# An antibody Fv against a Halomicrobium acetyltransferase

Our target is a GNAT family acetyltransferase from Halomicrobium.

Here is its sequence: MERHDSPDGQVLFVNRSESEIGSKGPFYLVYSDDEGTTRWGYFCSNCESVDNAMDAMGRVQCNECSNVRKPDQWDAAHE

And here is the starting Fv: VH: EVQLVESGGGLVKPGGSLRLSCAASGFTFSKTAMSWVRQTPEKRLEWVATITSDGDDQYFPDSVQGRFTISRDNAKNSLYLQMNSLRAEDTAVYYCARYSPLRKMRIMASWGQGTTVTVSS VL: DIVMTQTPLSLSVTPGQPASISCKSSQSLLFPFGLNMLNWYLQKPGQSPQLLIYLASNRASGVPDRFSGSGSGTDFTLKISRVEAEDVGVYYCLQFPSQKQTFGGGTKVEIK

Every structure and outcome we discuss is computed, with binding judged by how a prediction model scores the interface rather than by experiment.

## CDR-H2 and the stretch from A56 to R59

We begin with H:Y59I, replacing a tyrosine that rests against M57. (H: and L: mark the antibody chains, target residues have no prefix, and each chain is numbered sequentially.) The mutant is about level by the score, so the starting design remains our baseline. Isoleucine still meets M57, joined by H:T50 and H:T52, and H:T52 gains a hydrogen bond to R59. But the H:D57 salt bridge to K70 goes, as do light-chain contacts with A56 and M57. Gains and losses may simply cancel.

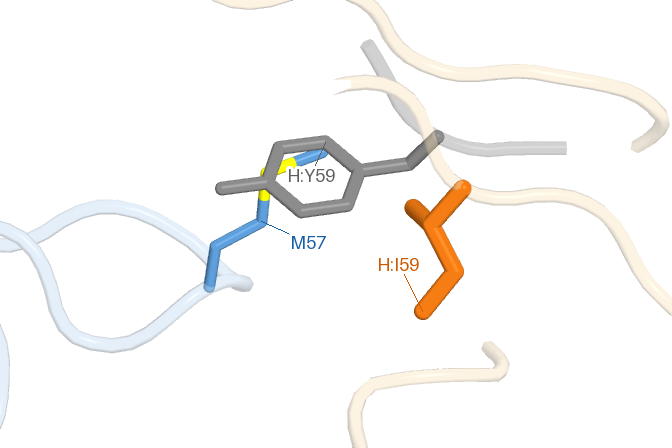
H:Y59I beside M57, with the old side chain in gray, the new one in orange and the target in blue. Here and below, any dashes link polar atoms that lie close in one sampled model; only those that persist from model to model count as bonds in the text.

Now take H:D54A together with L:S98L. The aspartate forms a salt bridge with R59, while the serine only grazes A56 and M57. This pair is inferior by the score. The model cannot place it reliably, leaving no new contacts to read. Losing the charge opposite R59 is a plausible cause, though the swaps cannot be separated.

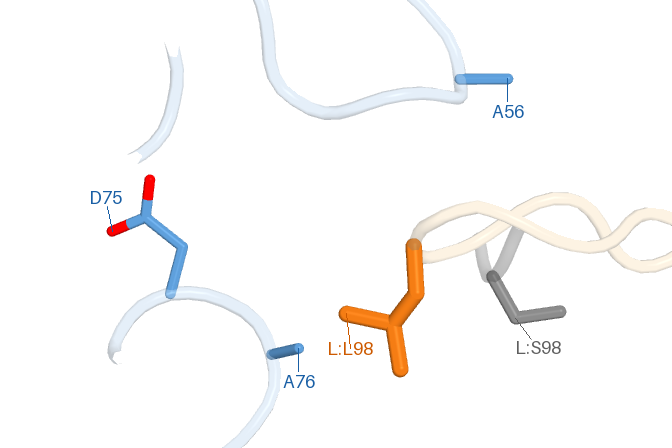
L:S98L, shown with target residues A56, D75 and A76.

## CDR-H3 and its neighbours in CDR-H2

Consider H:K104R. This lysine lies against W40 and hydrogen-bonds to its backbone, while its own backbone pairs with that of M54. By the score, the mutant is superior, and it becomes the baseline. Arginine makes the same contacts, so they do not explain the gain. Perhaps its flat guanidinium group, rich in hydrogen-bond donors, suits the tryptophan and its backbone better.

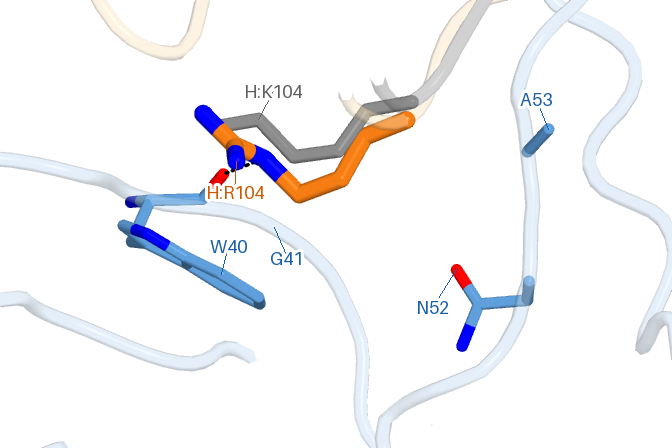
H:K104R among target residues W40, G41, N52 and A53.

In the same loop, H:P101V replaces a proline that sits against N63. The result is far inferior by the score. Valine contacts A53 instead, and H:R106 gains a hydrogen bond to the A53 backbone while losing its packing with M54 and its bond to the Q61 backbone. Proline restricts backbone motion, so it may be holding the loop in shape for that arginine.

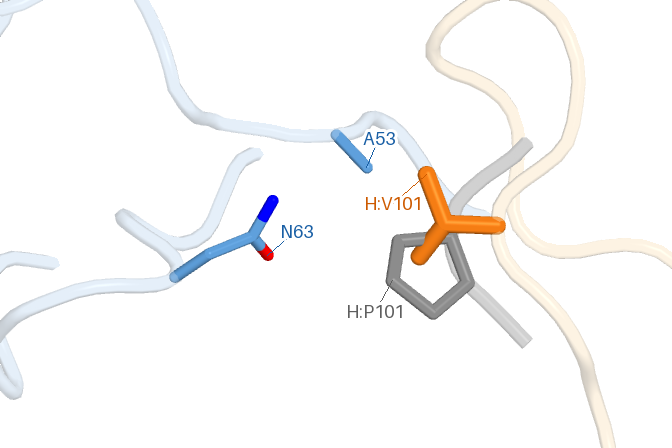
H:P101V with target residues A53 and N63.

What if H:P101V comes with H:T52S? In the baseline, the proline meets N63 and the threonine leans on R59. This mutant is far inferior by the score. Serine keeps the R59 contact, valine again turns to A53, and H:R106 again trades the Q61 backbone for that of A53. The valine did similar harm alone, so it probably accounts for the drop.

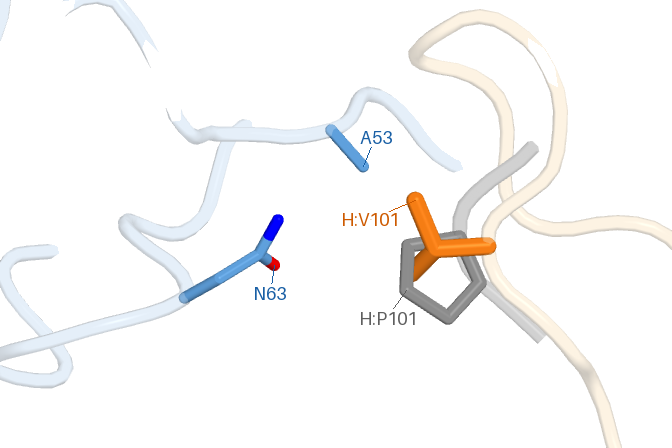
The H:P101V swap of this double mutant, near A53 and N63.

Next, H:D54F puts an aromatic ring in place of the aspartate that pairs with R59. By the score it is far inferior, and no dependable binding geometry emerges. Both mutants that remove this carboxylate have lost ground, suggesting that R59 favors a negative partner here.

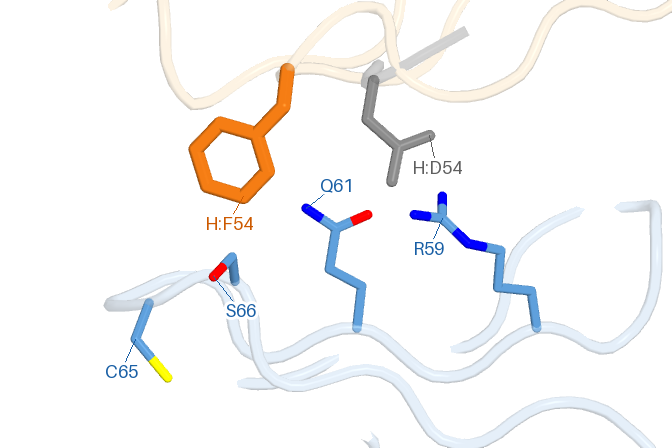
H:D54F with target residues R59, Q61, C65 and S66.

With H:R104S, we shorten the residue that lies along W40 and bonds to the backbones of W40 and M54. The mutant comes out far inferior by the score, and its placement is uncertain. Serine could in principle keep the backbone pairing, so the likelier loss is the long, positive side chain that lysine and arginine both offer W40.

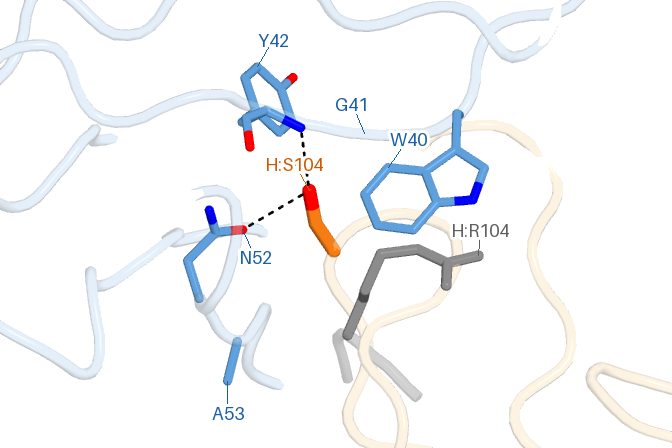
H:R104S alongside target residues W40, G41, Y42, N52 and A53.

## Light and heavy loops together

Let us pair H:T52S with L:P97H. The threonine contacts R59, and the proline just brushes A56. This combination is inferior by the score. Serine still reaches R59, while histidine makes only a faint contact with the target's H78. The contacts explain little, though losing either the threonine's methyl group or the proline's rigidity could matter.

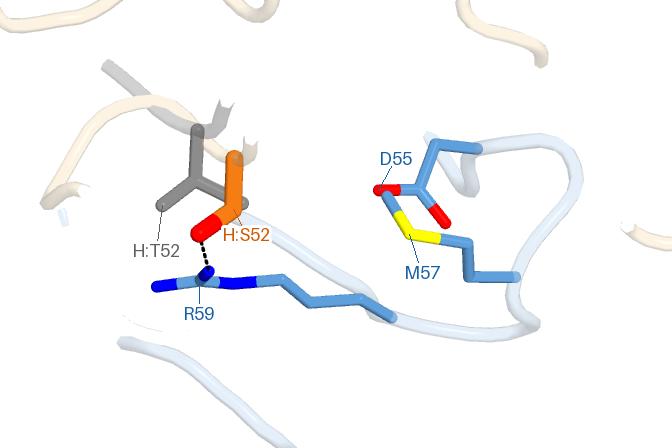
H:T52S near target residues D55, M57 and R59.

Another mutant combines H:P101L, at the proline against N63, with L:F31Y, at a phenylalanine against M54. It proves far inferior by the score, with no trustworthy arrangement of the complex. That fits a shaping role for the proline, but the tyrosine's added hydroxyl could also be responsible.

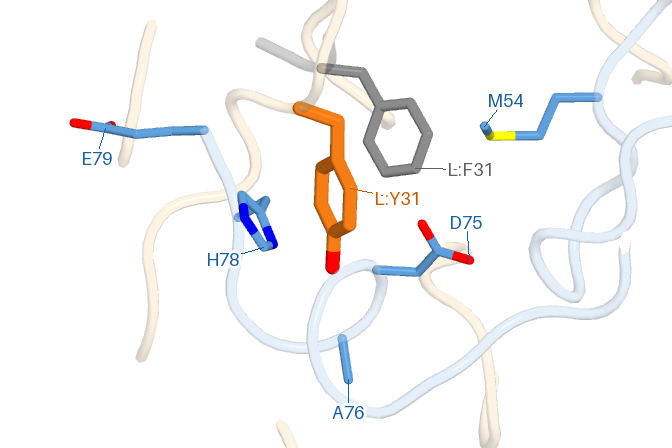
L:F31Y with target residues M54, D75, A76, H78 and E79.

Now for H:D57N with L:F33L. The aspartate forms a salt bridge with K70, and the phenylalanine nestles among R39, W40, G41, Y42 and M54. By the score, this mutant is far inferior. The model settles on no convincing complex, and with a charge and a ring removed together, we cannot apportion blame from this mutant alone.

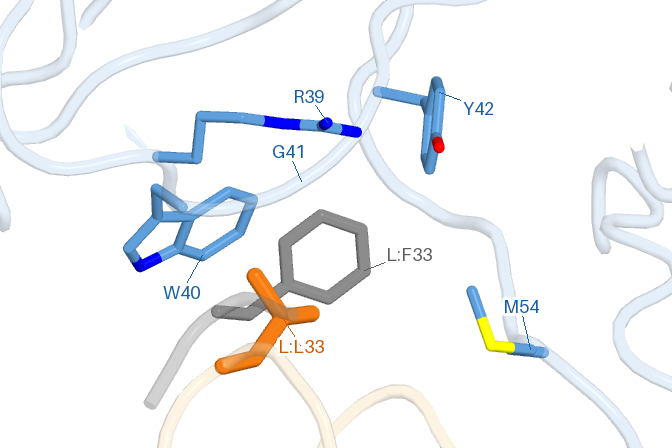
L:F33L at the target patch of R39, W40, G41, Y42 and M54.

Here is H:D57N by itself, changing only the partner of K70. It is inferior by the score. Asparagine has nearly the same shape but no charge, and it loses the salt bridge and merely skims R59. So the charge appears useful, and the larger drop for the pair suggests that L:F33L carried its own cost.

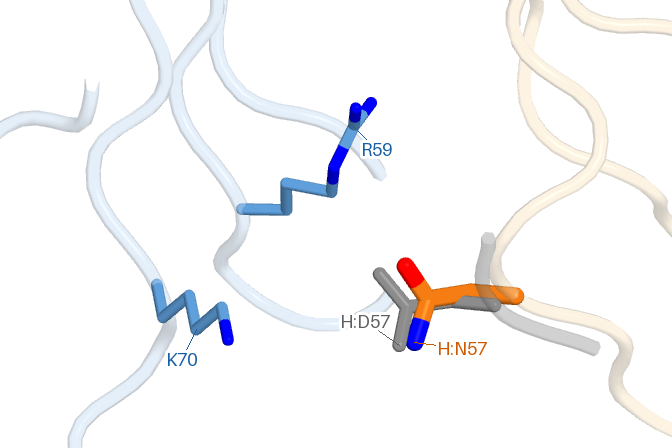
H:D57N with target residues R59 and K70.

We turn to H:S100E with L:P32I. The serine has no consistent contact with the target, and the proline only grazes R39. The mutant is superior by the score, so both swaps join H:K104R in the baseline. Glutamate finds no steady partner either, while isoleucine lightly touches R39 and M54. Such small differences do not explain the gain. Altered loop shape or charge might, but neither swap can take the credit alone.

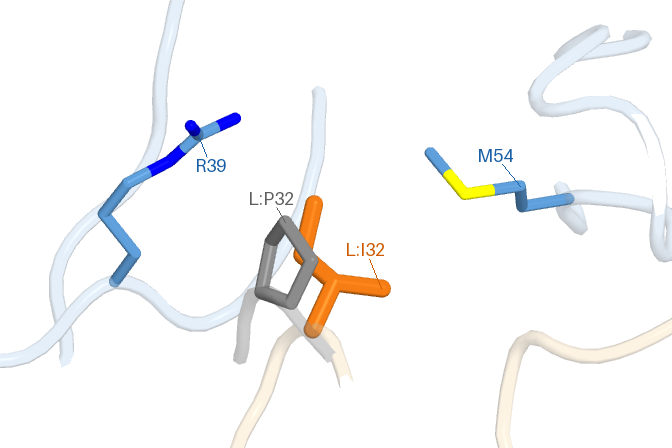
L:P32I next to target residues R39 and M54.

On that baseline come H:M105W and L:F33V. The methionine rests on M54, and the phenylalanine covers M54 and the run from R39 to Y42. The outcome is far inferior by the score. Tryptophan keeps the M54 contact, but valine has no lasting hold on the target. A salt bridge from H:D57 to R59 and packing of H:R106 against Q61 appear without making up the difference. As with leucine, a smaller aliphatic side chain probably cannot replace the ring, although the bulky tryptophan may contribute.

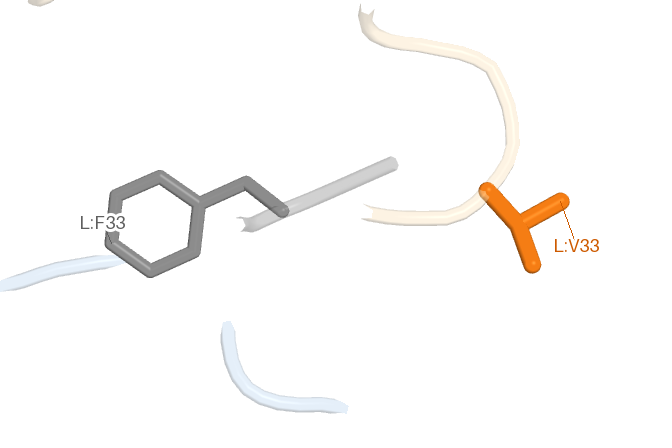
L:F33V, with the old binder laid onto the new pose and no target residue close enough to draw.

## CDR-H2 and CDR-L3, from A56 to Q61

Take H:S53N with L:Q99G. The serine hydrogen-bonds to Q61, and the glutamine lies against M57. The mutant is roughly equal by the score, and the baseline stays. Asparagine bonds to R59 instead, while glycine makes only glancing contact with A56 and M57. These positions may be tolerant, or one swap may offset the other.

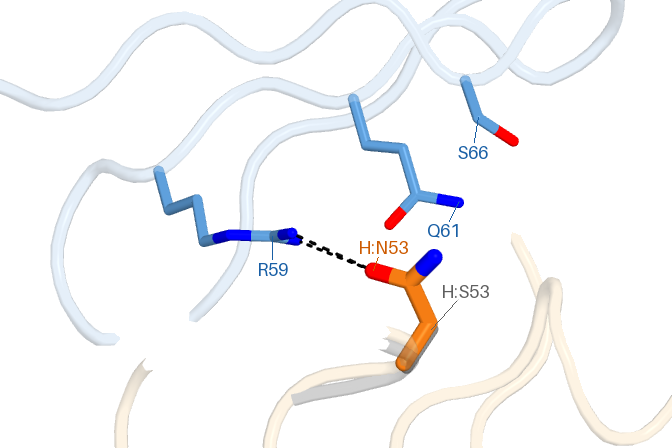
H:S53N among target residues R59, Q61 and S66.

Then there is H:T52I with L:F96R, where the threonine touches R59 and the phenylalanine touches A56. This pair is far inferior by the score. Both new residues keep those partners, yet the H:D57 salt bridge to K70 disappears. Arginine may be poorly suited to a small nonpolar neighbour, or isoleucine may disturb CDR-H2.

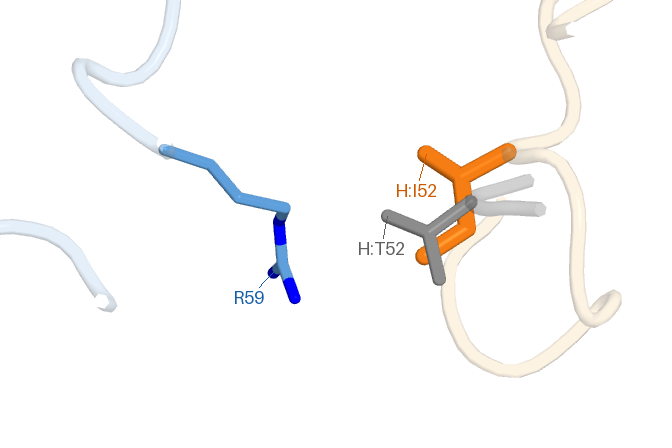
H:T52I beside target residue R59.

## The interface as a whole

The best design carries H:S100E, H:K104R and L:P32I. It is far superior to the start by the score, and its interface is predicted with moderate confidence.

Here is its sequence: VH: EVQLVESGGGLVKPGGSLRLSCAASGFTFSKTAMSWVRQTPEKRLEWVATITSDGDDQYFPDSVQGRFTISRDNAKNSLYLQMNSLRAEDTAVYYCARYEPLRRMRIMASWGQGTTVTVSS VL: DIVMTQTPLSLSVTPGQPASISCKSSQSLLFIFGLNMLNWYLQKPGQSPQLLIYLASNRASGVPDRFSGSGSGTDFTLKISRVEAEDVGVYYCLQFPSQKQTFGGGTKVEIK

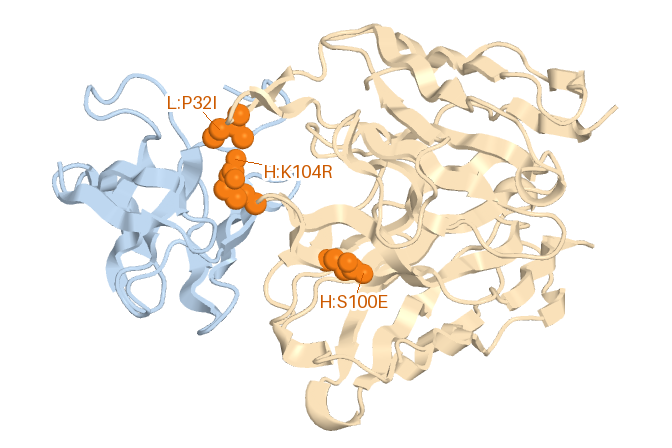
The final complex, with the target in pale blue, the binder in pale orange and the side chains changed from the start as orange spheres.

So what does this target want? The predictions favor a CDR-H3 that pairs backbone to backbone with M54, through H:R104 and H:R106. They prefer a long, positive side chain at H:104 against W40, with arginine the best tried, and proline at H:101, which seems to position H:R106. On the light chain, they favor an aromatic ring at L:33, covering R39 to Y42 and M54, though it was only changed alongside other swaps.

In CDR-H2, they favor acids at H:54 and H:57, facing R59 and K70. H:E100 and L:I32 help as a pair for unclear reasons, and H:59 accepts either tyrosine or isoleucine against M57. For predicted binding, avoid neutralizing those two aspartates, shortening H:104, replacing H:P101 or shrinking L:F33, and be wary of combining extra bulk at H:52 with a positive charge at L:96.